Interviewer: Which surface of the target does the binder cover?

Designer: Mainly a helical face with acidic and small or hydrophobic side chains, plus neighbouring loops. The target is a PqqD family protein from an Alphaproteobacteria bacterium, and the binder is a nanobody. All structures and binding effects here come from computational prediction, not measurement.

Interviewer: The target sequence is: MKPETRYKLDTKALTFEKFDDELIVINLARGTYSSLTGGAPAIFDLLAEARSATDIARLFGFDPDKSLERVSEIAAFLHLLVDNGFVGCVADGPSSPPPPNPFAWSEPAIEVFHDLSDLMKLDPIHEVDAEAGWPTKPQ

The starting nanobody, numbered sequentially, is: QVQLQESGGGLVQPGGSLRLSCAASGSPISSYLVGWYRQAPGKQREPVAISVIYDEAFYAEPVKGRFTISRDNAQNKVYLQMNSLKPEDTAVYYCWLKRELSSSESWGQGTQVTVSS

Here is the predicted structure of the unmutated complex.
């Protein structure tokens, strides 16, 4: 097994909007909406580029070799995002240096709601990157 | 309540191999973070290898390429294959698991690994 599985947002059927410390994601393909809190919105933003759990740990300011618990928790959360249709696994992605000011770590959390009709009006056009929805997807 | 029992420790020469086993009871391990920690004399307990799910695992730098963690969800067991052992690998090895939705951790009793000529 390779420790460098990389993950990237699959925005084809998603629309999303931030509210204070909460990210609301609508998954049109599955008819769900989700509330992402804690560290989850930051991880979501980082996955605009293909990144591994170790990449994300470094971007939060952890040394992955000394913070195995943190890397493992991030990886477990990434698998939860795959299971819920937010991200896909990709072969390679850019390498990023650690930021000068690492993101403050907070445990990521997600709640998934399966009845989209309960959600207040959302305008999917306002927060969607229309260019990311081109007919041809990167392979 | 999850209970963990390690086995497979012992005395081995440098360059040798050991396979640690951890039997879990009380709950299936399939949805847990599972792993191995070790504590050498006079040192703090440190993580060695952690398995998340399926085939994804993370290793401490000193053991990369030499140790392999694996799990058998059907038998509810976790393994640590330890190759090319060095004297600095001498420690008590602990099986560990944690539920992601809880701060609750479970620890085994430990199994001694001694690498000495």
């Amino acid at each position: 097994m390779k420790p460098e599985t990389r993950y990237k947002l699959d925005t084809k059927a998603l629309t999303f909007e931030k509210f204070d410390d909460e990210l609301i994601v609508i998954n049109l393909a599955r008819g769900t909406y989700s509330s992402l809190t804690g560290g989850a919105p930051a991880i979501f933003d980082l996955l605009a580029e293909a990144r591994s759990a170790t990449d994300i740990a470094r971007l939060f300011g952890f040394d992955p070799d000394k913070s195995l618990e943190r890397v493992s928790e991030i990886a477990a959360f990434l698998h939860l995002l795959v299971d819920n249709g937010f991200v896909g696994c990709v072969a390679d992605g850019p390498s990023s240096p650690p930021p000068p000011n690492p993101f403050a770590w907070s445990e990521p959390a997600i709640e998934v709601f399966h009845d989209l009709s309960d959600l207040m009006k959302l305008d999917p056009i306002h927060e969607v990157d229309a260019e990311a929805g081109w007919p041809t997807k990167p392979q | 309540q999850v209970q963990l029992q390690e086995s497979g420790g012992g005395l081995v020469q440098p360059g040798g191999s050991l396979r640690l086993s951890c039997a879990a009871s009380g709950s299936p391990i399939s949805s847990y973070l599972v792993g191995w920690y070790r504590q050498a004399p006079g040192k703090q307990r440190e993580p060695v290898a952690i398995s998340v799910i399926y085939d994804e695992a993370f290793y401490a730098e000193p053991v990369k390429g030499r140790f392999t963690i694996s799990r058998d969800n059907a038998q509810n067991k976790v393994y640590l294959q330890m190759n090319s052992l060095k004297p600095e690998d001498t420690a008590v090895y602990y099986c560990w698991l944690k539920r992601e939705l809880s701060s609750s951790e479970s620890w085994g009793q430990g199994t001694q690994v001694t690498v000495s000529s």

Is the mutant L33D+D55W expected to keep, gain or lose binding?

Designer: Likely to keep it. In the binder's CDR1, Leu33 packs against target Ala76, which Asp33 only grazes. In CDR2, Asp55 has no stable partner, whereas Trp55 rests against target Met1, Lys2, Pro3, Ala53, Ala75 and Leu78 and hydrogen-bonds to the Ala75 backbone. Neighbouring binder residues gain backbone hydrogen bonds with Met1. Gains and losses may cancel, and the starting design remains the running best.

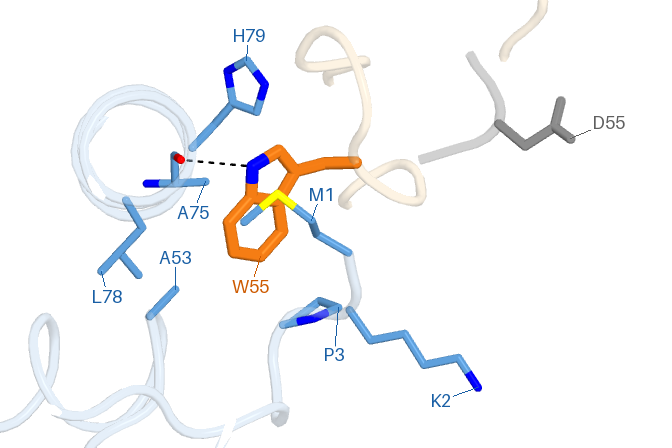
D55W near target Met1, Pro3 and Ala75, with the old binder overlaid on the new pose, the old side chain gray, the new one orange and target residues blue. Throughout, dashed lines are the polar contacts of just the one model drawn; the discussion ignores those that don't recur across predictions.

Interviewer: What verdict would you give E56F?

Designer: Strongly unfavourable; predicted binding falls sharply. Glu56 in CDR2 hydrogen-bonds to target Tyr7 and His79. A phenyl ring cannot do that, which may be why the mutant has no reliable pose.

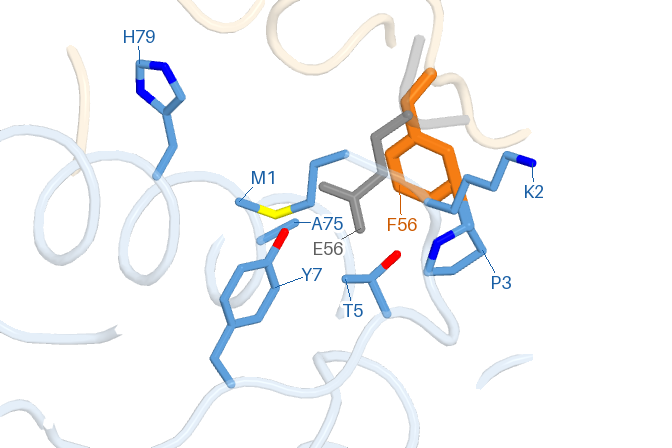
E56F with target Tyr7 and His79.

Interviewer: Does F58M leave binding intact?

Designer: No, it is predicted to impair binding. Phe58 in CDR2 lies against target Thr54, Val71, Ser72 and Ala75. With methionine the binder cannot be placed confidently, suggesting that this patch prefers a rigid ring to a flexible hydrophobic chain.

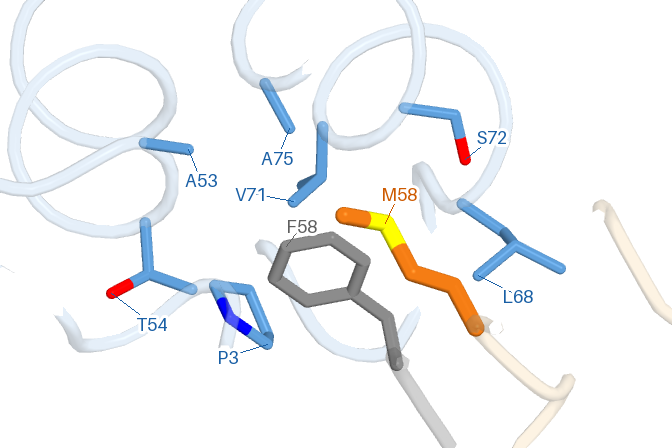
F58M with target Thr54, Val71, Ser72 and Ala75.

Interviewer: Should I53S+F58S keep, gain or lose binding?

Designer: Likely to lose a great deal. The binder's Ile53 packs against target His79, and small polar serines probably replace neither that contact nor the Phe58 ring. The pose is uncertain, and the mutations' shares cannot be separated.

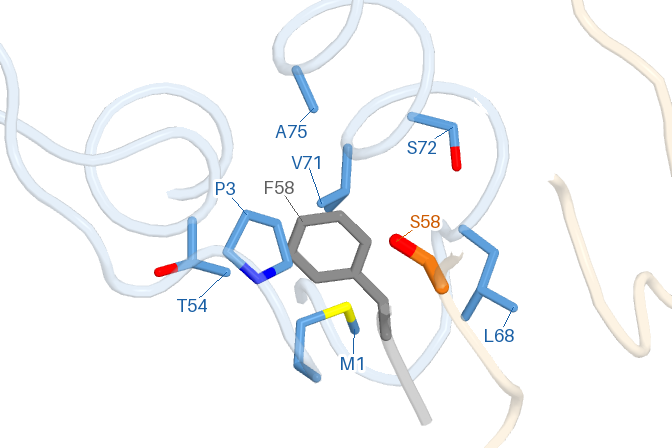
F58S with target Thr54, Val71, Ser72 and Ala75.

Interviewer: Your verdict on Y54H+D55L?

Designer: Very unfavourable; modelled binding drops steeply, with no trustworthy pose. In CDR2, Tyr54 only brushes target His79 and Asp55 has no lasting contact, so the old contacts do not explain it.

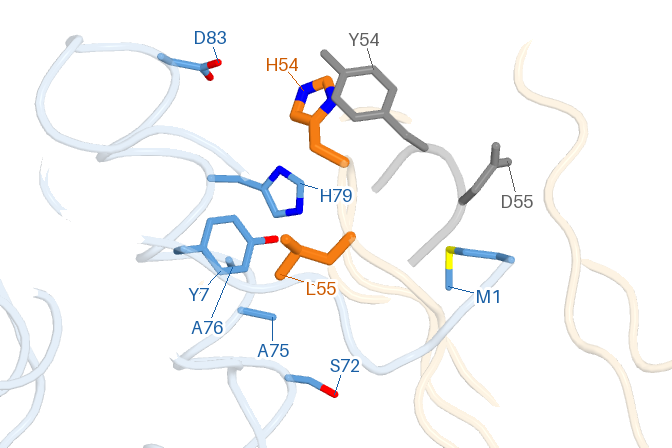
Y54H+D55L overlaid on the earlier pose, near target Met1 and His79.

Interviewer: Does binding survive A57E+E100Y?

Designer: It is predicted to weaken. The binder's Ala57 has no regular partner, while Glu100 in CDR3 lies against target Ala76. Either the new charge or the bulky ring could be responsible, and the pose is too uncertain to say.

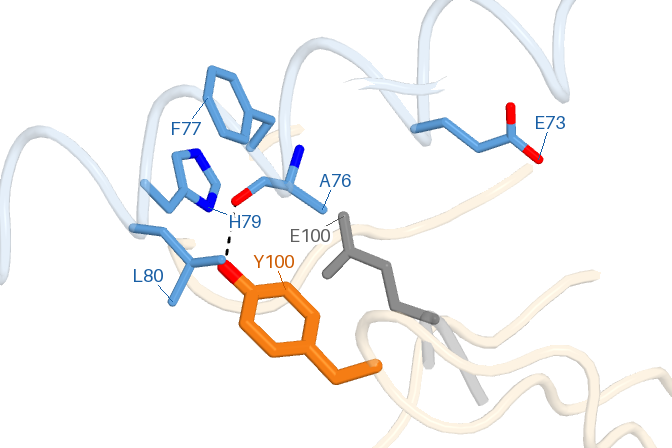
E100Y with target Ala76, Phe77 and Leu80.

Interviewer: Is D55L alone expected to keep, gain or lose binding?

Designer: Likely to lose heavily, again without a dependable pose. Leucine therefore suffices for a large loss without Y54H. Contacts offer no explanation, and a simple need for charge is doubtful, since the mutant containing Trp55 holds its ground.

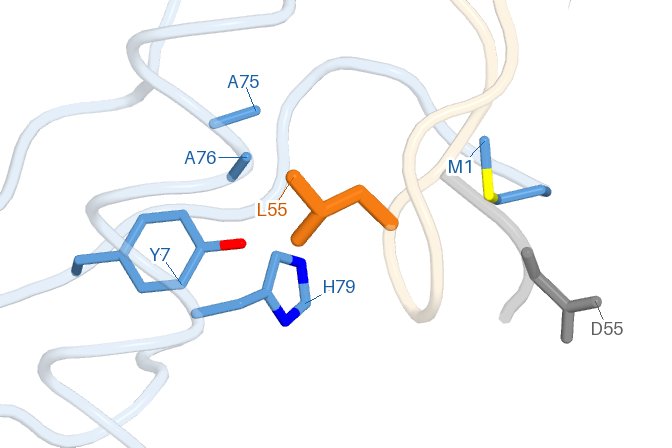
D55L overlaid on the earlier pose, near target Met1, Ala75 and His79.

Interviewer: How would you judge K98S?

Designer: Unfavourable; predicted binding goes down. Lys98 in CDR3 forms a salt bridge with target Glu73. Short, neutral serine cannot, which plausibly explains why no clear pose emerges.

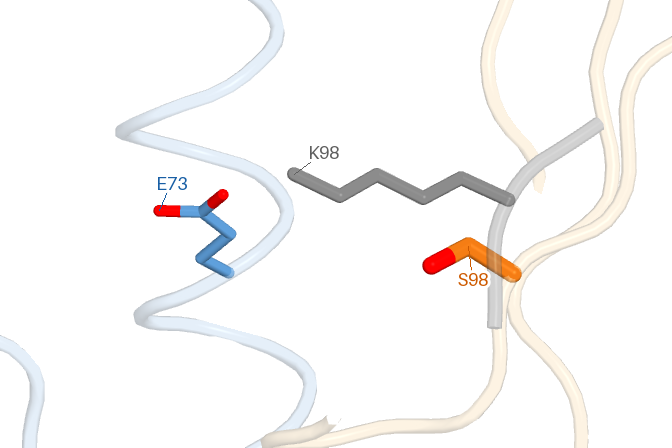
K98S with target Glu73.

Interviewer: Does L33R leave binding intact?

Designer: Yes, and it is predicted to improve it. Where the binder's Leu33 meets only target Ala76, Arg33 also lies along Ser72 and Glu73, hydrogen-bonding to Ser72 and the Glu69 backbone. Its reach and positively charged, hydrogen-donating tip appear to suit this acidic helix. This becomes the running best.

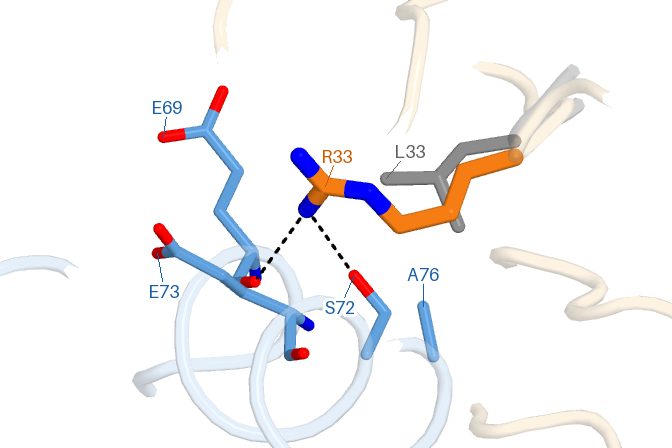
L33R with target Glu69, Ser72, Glu73 and Ala76.

Interviewer: On that background, should E100I+L101N keep, gain or lose binding?

Designer: Likely to gain. In CDR3, Ile100 retains the contact with target Ala76 and adds Leu80, a sensible match for a hydrophobic side chain. Leu101 hardly reaches target Ile110, but Asn101 hydrogen-bonds to its backbone and packs against Leu80. The binder's Lys98 also gains a salt bridge with Glu69 and its Phe58 reaches Pro3, while its Tyr37 and Val52 lose some packing. Both mutations join the running best and share the credit.

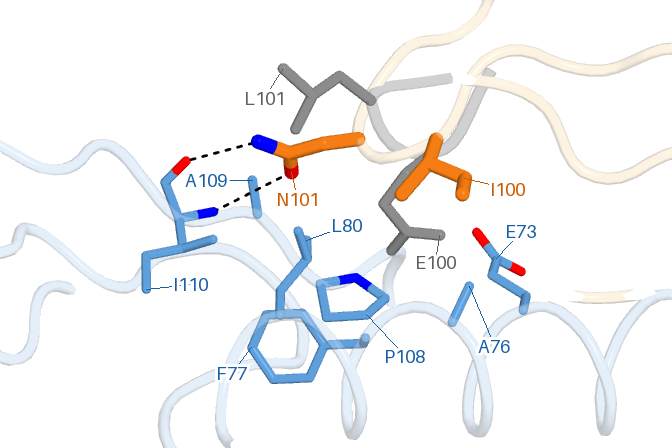
E100I+L101N with target Ala76, Leu80 and Ile110.

Interviewer: What is the verdict on E56D?

Designer: Unfavourable; computed binding declines. The binder's Glu56 now touches target Met1 and hydrogen-bonds to His79. Asp56 keeps both and adds packing against Lys2 and His79, so local contacts do not explain the loss. The shorter side chain may shift the binder, whose Lys98 trades target Glu69 for Glu107.

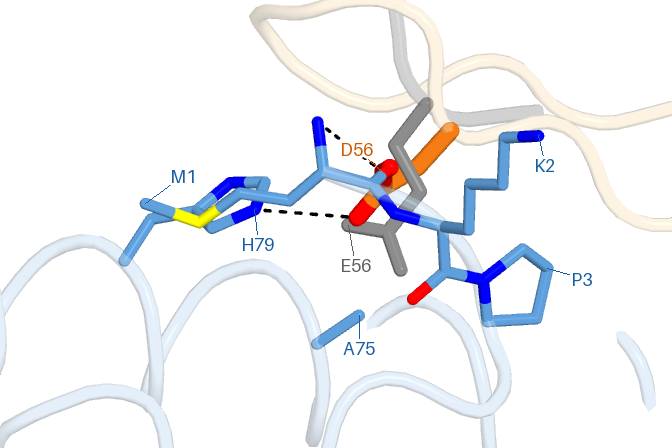
E56D with target Met1, Lys2 and His79.

Interviewer: Does W96K preserve binding?

Designer: No, the prediction is weaker binding. Trp96 in CDR3 packs against target Glu69, and Lys96 makes a salt bridge there instead, while a like-charge approach by binder Glu105 disappears. However, the binder's Arg33 loses its hydrogen bond to the Glu69 backbone, and Lys98 switches to target Glu107. The new bridge seems to displace more useful interactions.

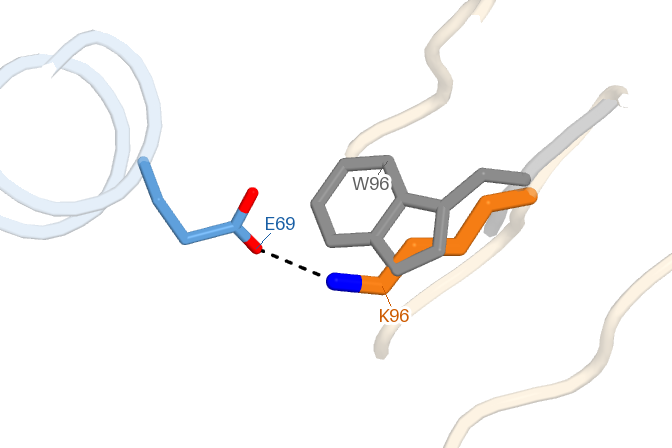
W96K with target Glu69.

Interviewer: Is Y54E+R99K expected to keep, gain or lose binding?

Designer: Likely to gain, for reasons the contacts do not reveal. The binder's Tyr54 by now just skims target Met1, and Glu54 has no consistent partner. Neither arginine nor lysine at CDR3 position 99 has one. The pair is carried into the running best.

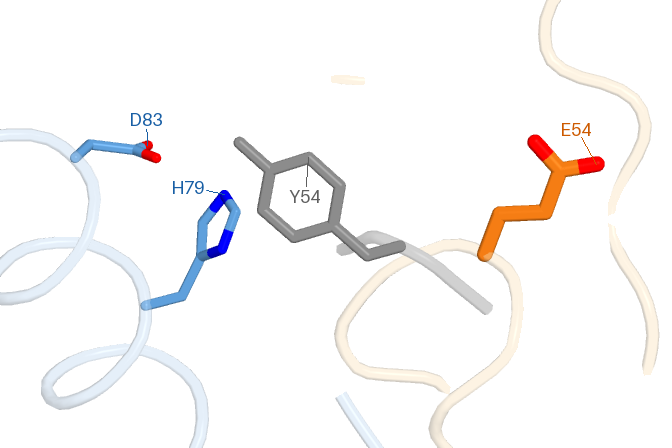
Y54E with target His79 and Asp83.

Interviewer: What verdict does R33G+F58R get?

Designer: Strongly unfavourable; predicted binding falls a long way, and the pose becomes unreliable. Glycine removes the binder side chain that hydrogen-bonds to the helix. Arginine puts a charge where the Phe58 ring covers target Pro3, Val71, Ser72 and Ala75. Either could be costly.

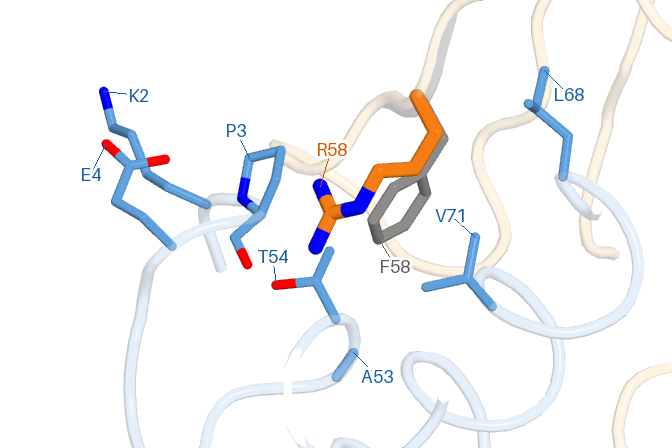
F58R overlaid on the earlier pose, near target Pro3, Thr54 and Val71.

Interviewer: Does I100V+N101V leave binding intact?

Designer: No, it is expected to impair it. The binder's Val100 keeps target Ala76 and Leu80 and adds Phe77. Val101, though, loses the hydrogen bond to the Ile110 backbone and scarcely meets Leu80. That seems the likelier cause, although neither mutation is isolated.

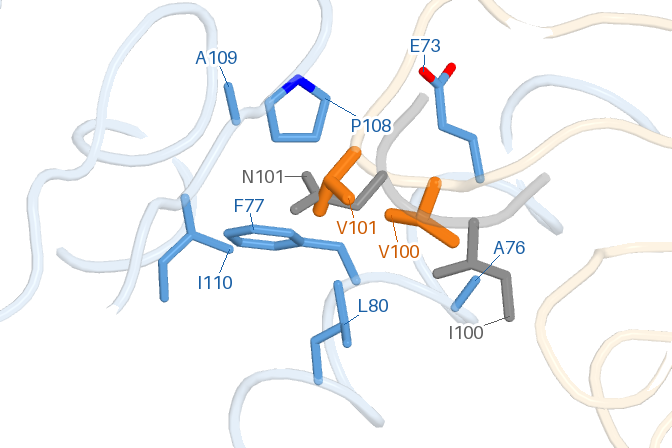
I100V+N101V with target Ala76, Phe77, Leu80 and Ile110.

Interviewer: Should R33K+E56D keep, gain or lose binding?

Designer: Likely to lose. The binder's Lys33 holds target Ser72 but gives up the Glu69 backbone, Glu73 and Ala76. Glu56 now packs against target Met1 and Lys2, whereas Asp56 merely grazes Lys2. The binder's Trp96 and Lys98 also let go of Glu69 and its Phe58 leaves Ser72, though its Tyr37 gains packing. Charge alone may not replace arginine, but E56D is unfavourable by itself, so the blame is uncertain.

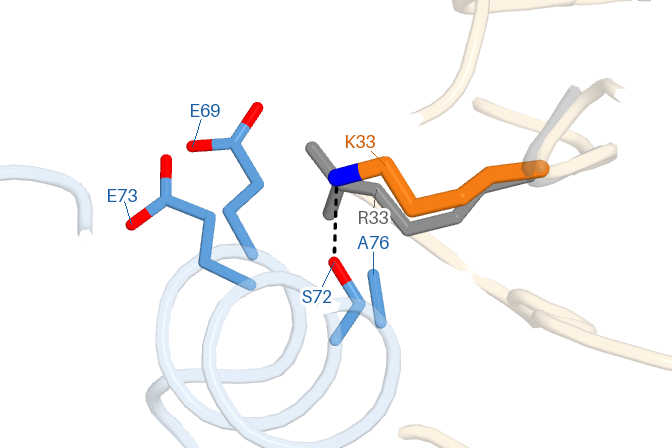
R33K with target Glu69, Ser72, Glu73 and Ala76.

Interviewer: Which design is best overall?

Designer: The one carrying L33R+Y54E+R99K+E100I+L101N, with a confidently modelled interface and far better predicted binding than the start.

Its sequence is: QVQLQESGGGLVQPGGSLRLSCAASGSPISSYRVGWYRQAPGKQREPVAISVIEDEAFYAEPVKGRFTISRDNAQNKVYLQMNSLKPEDTAVYYCWLKKINSSSESWGQGTQVTVSS

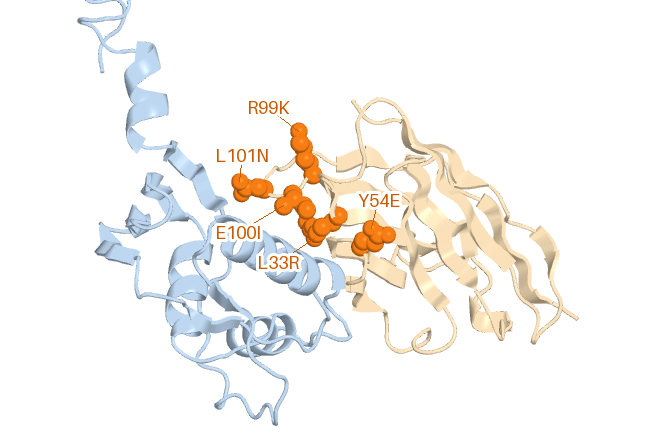
The final complex, with the target pale blue, the binder pale orange and side chains that differ from the start as orange spheres.

Interviewer: What does this target want from a binder?

Designer: The predictions favour hydrogen-bond donors and positive charge facing its acidic helix, with hydrophobic packing alongside. Binder Arg33 bonds to target Ser72 and the Glu69 backbone, while binder Trp96 packs against Glu69 and Lys98 pairs with it. In the framework, Tyr37 hydrogen-bonds to Glu69 and Lys64 bridges to target Asp65.

In CDR2, they favour aromatic Phe58 over target Val71 and Ala75, with hydrophobic Ile50, Val52 and Ile53 lining the helix, and glutamate at 56. In CDR3, they favour hydrophobic Ile100 against target Leu80, together with polar Asn101 reaching the Ile110 backbone. Binder Glu54 and Lys99 help as a pair, without an evident contact.

The changes to avoid at binder positions are losing the ring at 58, leucine at 55, phenylalanine or aspartate at 56, serine at 98 and lysine at 96. Extra contacts or a new salt bridge do not guarantee better predicted binding, especially when existing interactions with target Glu69 are lost.